The target is a peptidase S24/S26A/S26B/S26C domain-containing protein from Erythrobacteraceae.

Target sequence: MIGYKIAMIRDKSMEPRLPKGSLVLFKSKVRPKRGDTVLALHPEIGKVVQRVTAVGRKGGVHLSAECKRGDEAQSVGRVEPADVLGVMVRRLV

Starting nanobody, numbered sequentially along the chain: QVQLVESGGGLVQAGGSLRLSCAASGRPLSLFDVGWFRQAPGKERDIVAAIGSSSSTTYYADSVKGRFTISRDNAKNTVYLQMNSLKPEDTAVYYCNAGGSLEGGKRVESSWGQGTQVTVSS

Predicted starting complex, target first:
């Protein structure tokens, strides 16, 4: 069954599309694919929202920031599939 | 893991008011962005309102703007939905849900509760 999650964008890594402070709706239990924006819980960084640039054959999900020169944020890189909490449905505010 | 329990629903006449509660246990709800959702019979679950964990940022669906107010009371570990000027089309089961959080290096998740029924008669 598909569930929903809400997350606030807490850094500038997804600017200009998702500014810091935005609230975003995510759909859980959906397999992420290239081009999706996802909510993930990275074990070292914490809660992140970034774009999927690739999904590896073993399921690793590769995340990148969208900001051009993110001196405050940078691409997270690879996360495990289990650490992806949801795929973006839409920006709420 | 965080457990969420919805309450405060009931039967009310159109124009009336109800306050729904989303009480959390297991983890501080202040760590989570929280949304209220509703599901009428035969329809998909849809978002009604949301509140961010670290700010006063709120969202309201167009159908409820000006009538509903979401709020957070961290001391009681509870998020509320104040529903005023209720209409029959607000009839639904109401659910709250929280986004994931990382606490102490471990992932903290919420699940859907049983919801609370709101019935608005004309």
């Amino acid at each position: 069954m598909i569930g929903y999650k809400i997350a606030m964008i807490r850094d500038k890594s997804m600017e200009p599309r998702l500014p810091k402070g935005s609230l975003v709706l995510f759909k859980s239990k959906v397999r992420p694919k290239r081009g999706d924006t996802v909510l993930a819980l990275h074990p070292e960084i914490g809660k992140v929202v970034q774009r999927v640039t690739a999904v590896g054959r073993k399921g690793g999900v590769h995340l990148s920031a969208e900001c051009k020169r993110g001196d405050e944020a940078q691409s997270v890189g690879r996360v495990e599939p289990a650490d992806v909490l949801g795929v973006m449905v839409r920006r709420l505010v | 893991q965080v457990q969420l329990v919805e309450s405060g629903g009931g039967l009310v006449q159109a124009g009336g008011s109800l306050r729904l509660s989303c009480a959390a246990s297991g983890r501080p709800l202040s760590l989570f962005d929280v949304g209220w959702f509703r599901q009428a019979p035969g329809k998909e679950r849809d978002i009604v309102a949301a509140i961010g964990s670290s700010s006063s940022t709120t969202y309201y669906a167009d159908s409820v703007k000006g009538r509903f107010t979401i709020s957070r009371d961290n001391a009681k570990n509870t998020v509320y939905l104040q529903m005023n000027s209720l209409k029959p089309e607000d009839t639904a089961v109401y659910y709250c849900n929280a986004g994931g959080s990382l606490e102490g290096g471990k992932r903290v998740e919420s699940s859907w509760g049983q919801g609370t029924q709101v019935t608005v008669s004309s």

All structures and binding outcomes here are computer predictions, not measurements.

If G52I and A98Q go into the binder together, predicted binding weakens sharply. In the parent, G52 in CDR2 only grazes target L23, and A98 in CDR3 only grazes target K5. The variant cannot be placed reliably on the target. Crowding by the larger side chains is plausible, but neither substitution can be singled out.

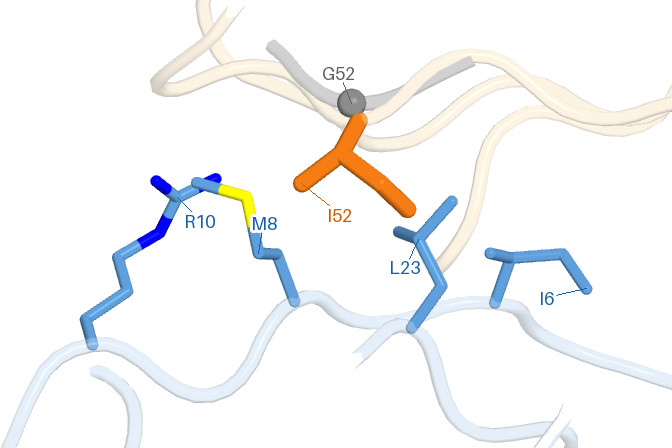
G52I laid onto the parent's pose near target I6, M8, R10 and L23, with the old side chain gray, the new one orange and target residues blue. Here and below, any dashes link polar atoms that lie close in one sampled model; only those that persist from model to model count as bonds in the text.

After S53Q in CDR2, the predicted affinity is about the same. Serine hydrogen-bonds to target R10, and the longer glutamine keeps that bond while also resting against the arginine. Binder E109 picks up a salt bridge to target K5, but these additions bring no clear benefit.

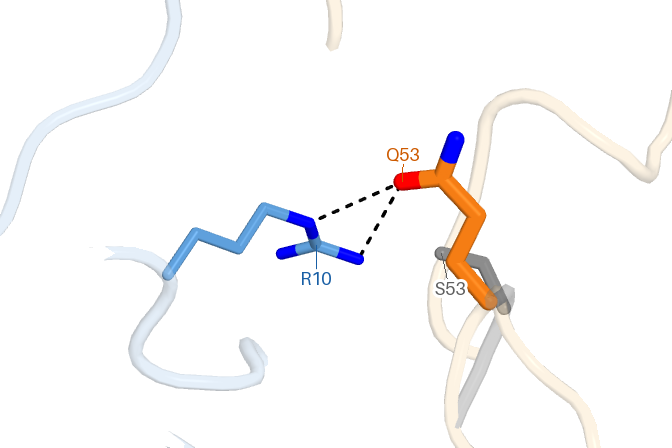
S53Q beside target R10.

Modelled affinity following G52R alone turns out lower. The arginine reaches target G21 and hydrogen-bonds to its backbone. Meanwhile binder D33 loses its contacts with target I6 and A7 and its hydrogen bond to the M8 backbone. A side chain at 52 seems to disturb the neighboring fit against this target strand.

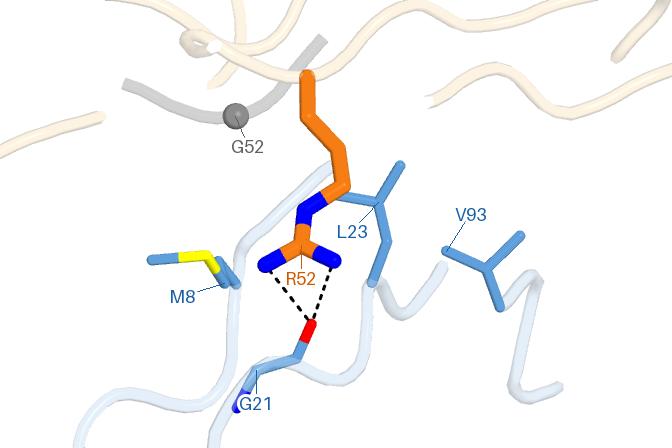
G52R with target M8, G21, L23 and V93.

Following R107E in CDR3, the target is predicted to be bound about as well as by the parent. The arginine lies against target L41 and L85, hydrogen-bonds to the A82 backbone and pairs with D83. Glutamate keeps L85 and pairs with target K5 instead, while binder D33 loses its salt bridge to target K47. Since the charge can be reversed, the arginine's interactions look dispensable.

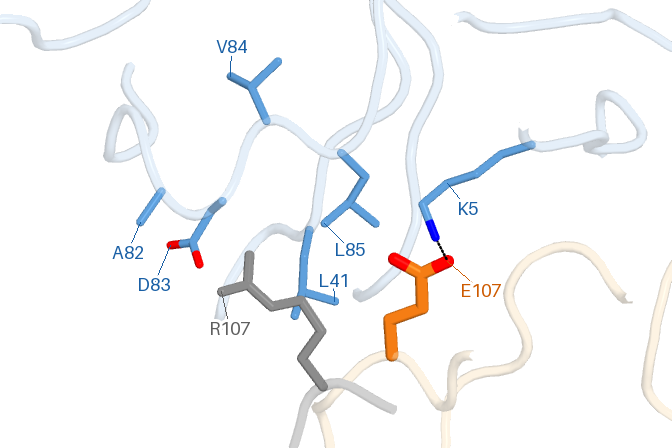
R107E with target K5, L41, A82, D83, V84 and L85.

In the model, Y59R in CDR2 appears neutral. The tyrosine rests on target L92 and V93, whereas arginine keeps V93 and hydrogen-bonds to the G21 backbone. The whole binder shifts: its framework residue F37 trades target Y4 and L25 for L92, and its I47 and A50 meet target L23. The gains and losses apparently cancel, so the starting design remains the parent.

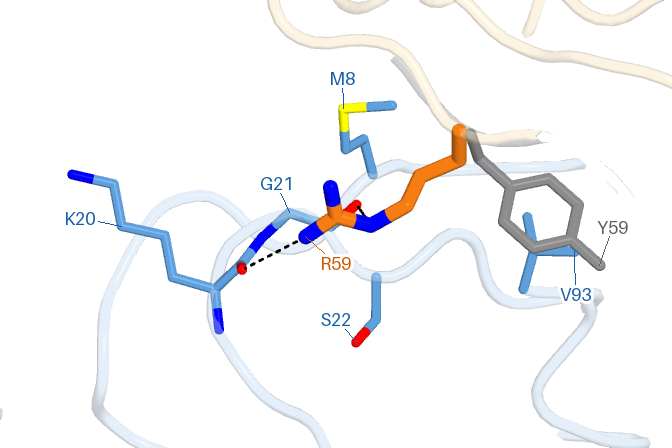
Y59R near target M8, K20, G21, S22 and V93, with the old binder laid onto the new pose.

The D33F variant, in the next step, is predicted to bind less strongly than the parent. This CDR1 aspartate touches target I6, A7 and M8, hydrogen-bonds to the M8 backbone and forms salt bridges with R10 and K47. Phenylalanine offers only nonpolar contact with I6, M8 and L23, and binder S53 also loses its bond to R10. Near these basic residues, a ring looks like a poor exchange for a carboxylate.

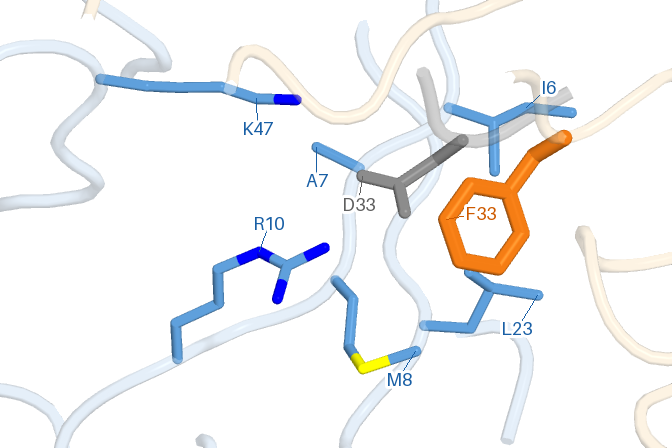
D33F with target I6, A7, M8, R10, L23 and K47.

If G52Y and S54R are introduced together in CDR2, binding is expected to weaken greatly. No dependable bound arrangement emerges. Tyrosine adds bulk where glycine just brushed target L23, and arginine puts a positive charge where serine hydrogen-bonded to target R10. Crowding, repulsion or both could be responsible.

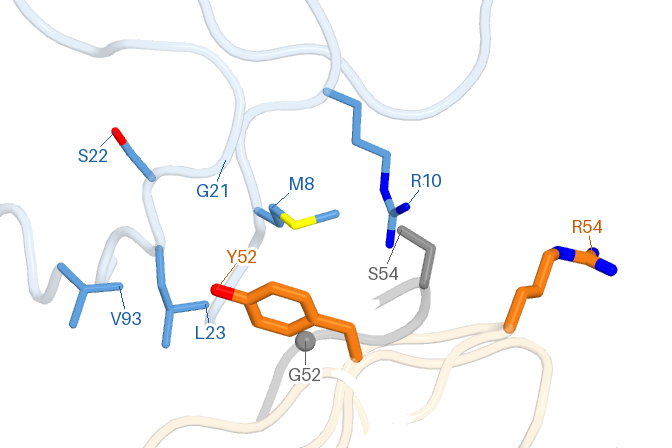
G52Y and S54R with target M8, R10, G21, S22, L23 and V93.

After G100L in CDR3, the computed affinity is essentially unchanged. The backbone hydrogen bond from this position to target K47 survives, and the leucine adds contact with K47 and L85. Binder D33 again loses its salt bridge to K47. There seems to be room for a side chain here, but little net reward.

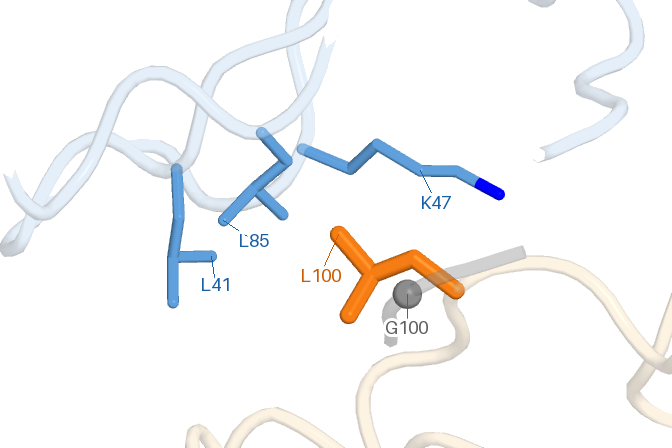
G100L with target L41, K47 and L85.

Predicted affinity following G99E in CDR3 turns out much higher. Glycine hardly reaches target I6, while glutamate lies along K5 and I6 and forms a salt bridge with K5. Binder S110 gains a hydrogen bond to that lysine, and binder E44 gains one to target Y4. This apparently outweighs binder R107 losing target L41 and A82, and binder D33 losing K47.

Salt bridges to K5 from binder positions 107 and 109 came with no gain earlier, so the benefit probably lies in combining charge with a close fit against the strand. The G99E variant becomes the parent.

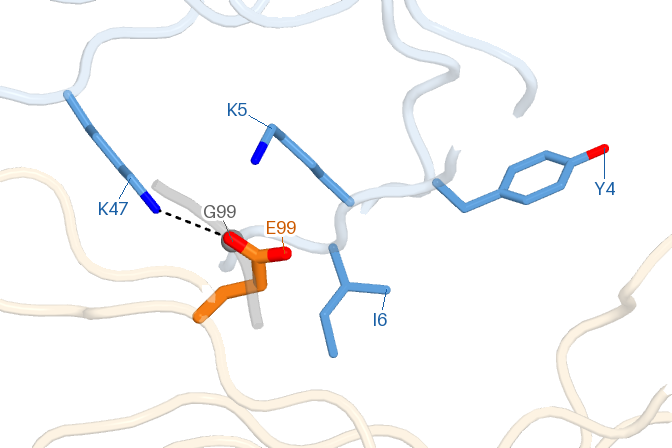
G99E with target Y4, K5, I6 and K47.

Following G52E and G105I, the target is predicted to be bound less well than by the parent. E52 settles against target M8, while I105 in CDR3 stays at the fringe, near target L41, G46 and K47. Binder D33 loses both its M8 backbone bond and its R10 salt bridge. The disturbance resembles that from G52R, although this step cannot separate the two substitutions.

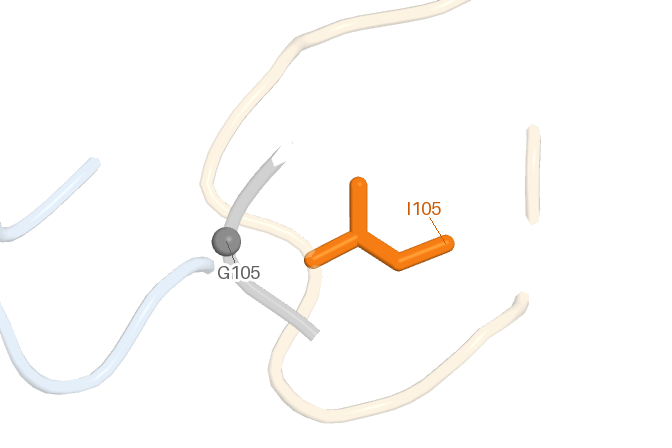
G105I, with the old binder laid onto the new pose and no target residue close enough to draw.

By the model's estimate, V34F in CDR1 is roughly neutral. Valine and phenylalanine both only skim target I6, so the ring adds little directly. Binder L102 and E103 gain contacts with target A7, K47 and R10, perhaps offsetting the loss of the salt bridge between binder D33 and R10.

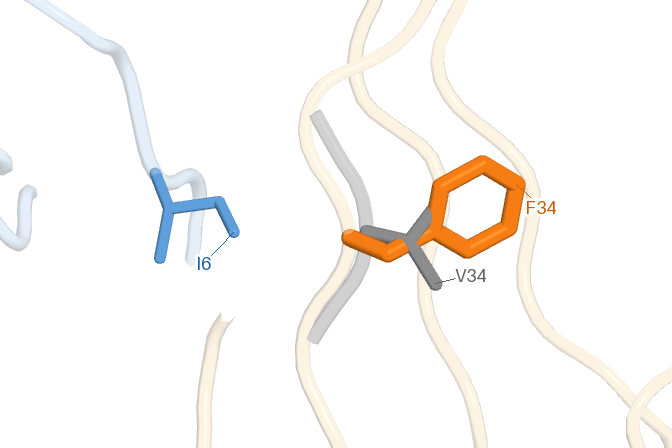
V34F near target I6.

The G35V variant is predicted to bind far less strongly than the parent. Valine at this CDR1 position makes real contact with target I6, which glycine only brushes. However, binder framework residues F37 and I47 both lose target L25, and binder E44 loses target Y4. The branched side chain probably acts as a wedge between surfaces that otherwise sit close together.

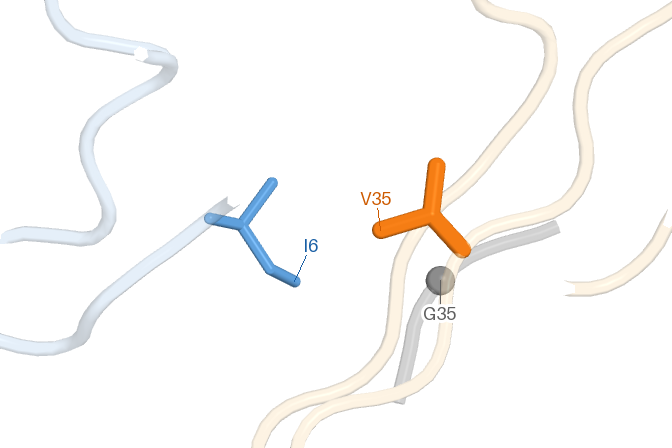
G35V against target I6.

If Y59L and V108L are introduced together, modelled binding falls steeply. L59 keeps target L92 and V93 and adds L23. In CDR3, V108 touches target L41, K47 and L85, but leucine retains only K47, and binder S110 loses its hydrogen bond to target K5. The CDR3 losses are suggestive, but either substitution could account for the drop.

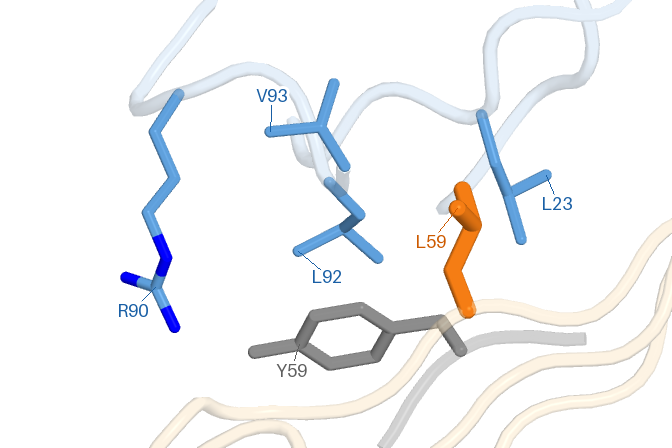
Y59L with target L23, R90, L92 and V93.

After Y59I alone, the predicted affinity is much lower. Isoleucine also keeps target L92 and V93 and adds L23, so the contacts do not explain the result. Given that arginine was tolerated in the starting design, this site may prefer a long side chain with a flat, polar end over a short, branched hydrocarbon.

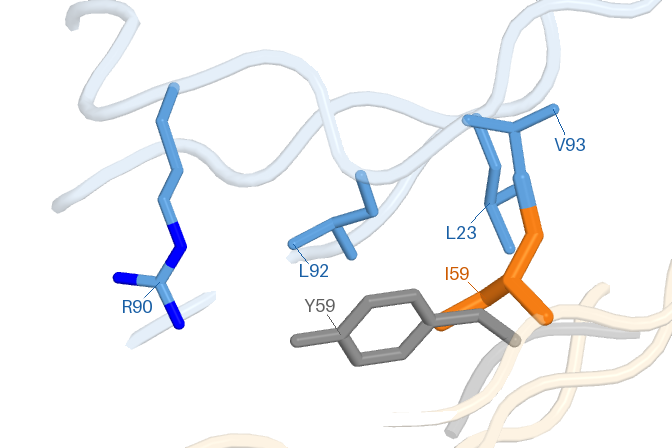
Y59I with target L23, R90, L92 and V93.

Computed affinity following S53G and S101V turns out higher. Position 53 gives up its hydrogen bond to target R10. In CDR3, S101 only skirts R10, whereas valine leans on target K47, whose long aliphatic stem can suit a nonpolar neighbor. Binder G105 gains a backbone-to-backbone bond with K47 as binder G100 loses its bond to that residue. CDR3 may be seated better, but neither substitution is tested alone. Both are carried into the new parent.

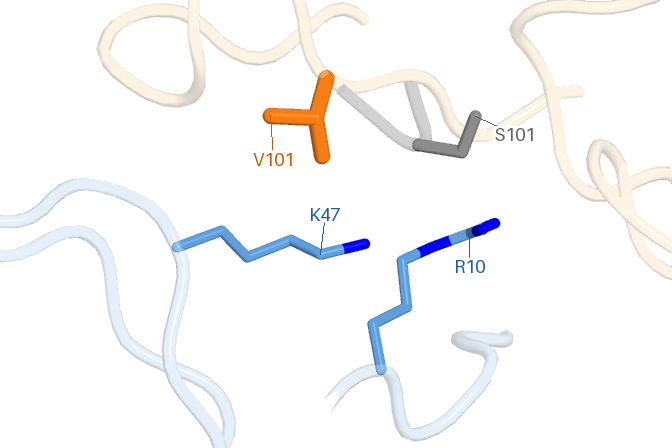
S101V with target R10 and K47.

Following R107I, the target is predicted to be bound better than by the parent. By now the arginine has no stable contact with the target, and neither does the isoleucine, so the effect is presumably indirect. Binder E99 gains a salt bridge to target K47, binder V101 moves from K47 to R10, and binder S55 meets target M8. Binder G105 loses its bond to K47, and binder V108 loses target L85.

Removing the positive charge is unlikely to be the whole explanation, since R107E was neutral in the starting design. Isoleucine may favor a better loop shape, and it is carried forward.

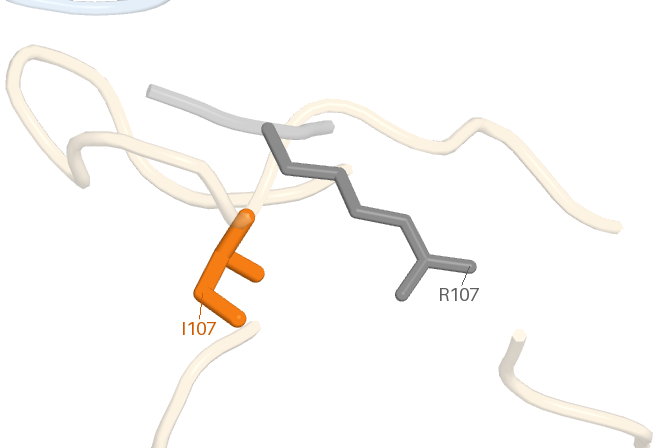
R107I, with no target residue close enough to draw.

In the predictions, T58D in CDR2 appears to compromise binding. Both side chains make only glancing contact with target V93, so nothing local accounts for it. The differences show up in CDR3, where binder L102 loses target M8 and V48, and binder E103 trades target I45 for R10. That looser fit may be the cost, though its link to position 58 is unclear.

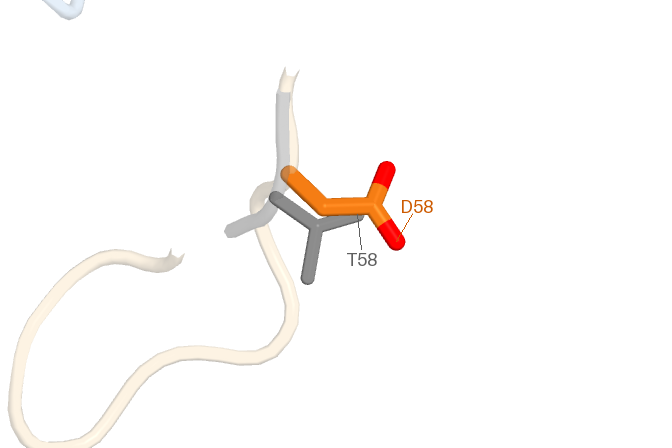
T58D, with no target residue near enough to be shown.

The D33Q variant is expected to bind much less strongly than the parent. Glutamine keeps the hydrogen bond to the target M8 backbone, but touches A7 instead of I6 and cannot form the salt bridge with R10. Binder S55 and L102 lose target M8, and binder V101 loses R10. Together with D33F, this suggests that a short acidic side chain helps organize the surrounding contacts, although V34F lost the R10 salt bridge without a net penalty.

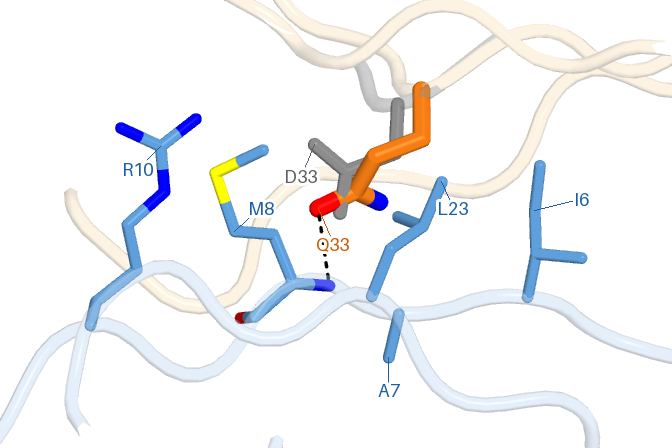
D33Q with target I6, A7, M8, R10 and L23.

The best design overall carries S53G, G99E, S101V and R107I, and is predicted to bind far better than the start, with a confidently modelled interface.

Its sequence: QVQLVESGGGLVQAGGSLRLSCAASGRPLSLFDVGWFRQAPGKERDIVAAIGGSSSTTYYADSVKGRFTISRDNAKNTVYLQMNSLKPEDTAVYYCNAEGVLEGGKIVESSWGQGTQVTVSS

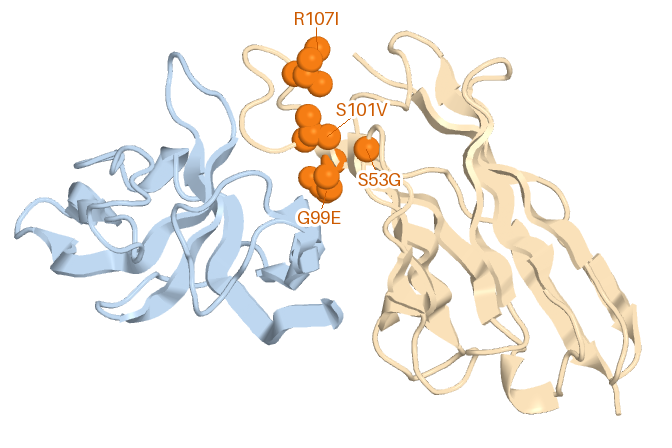
The whole final complex, with the target pale blue, the binder pale orange and side chains that differ from the start as orange spheres.

The predictions favor a binder that lies close along the target's Y4 to R10 stretch and meets its basic residues with well-placed acids. Binder E99, the clearest single gain, pairs with target K5 and K47 while resting on I6. Binder D33 pairs with target R10 and hydrogen-bonds to the M8 backbone.

Around those charges, the models favor nonpolar contact. Binder L102 nestles among target A7, M8, I9, V48 and V49, and binder V108 meets target L41. Binder F37 covers target Y4 and L25, while binder I47 and Y59 meet target L92, with the tyrosine also covering V93. CDR3 adds backbone hydrogen bonds with target I45 and K47, and does best here with isoleucine at 107 and with valine at 101 alongside glycine at 53 in CDR2.

The changes to avoid, by these predictions, are added bulk at binder G35 or G52, an uncharged replacement for D33, a branched aliphatic residue at 59 and aspartate at 58. Several of these add a contact of their own yet fare worse, so a new contact is best judged together with what happens to the rest of the interface.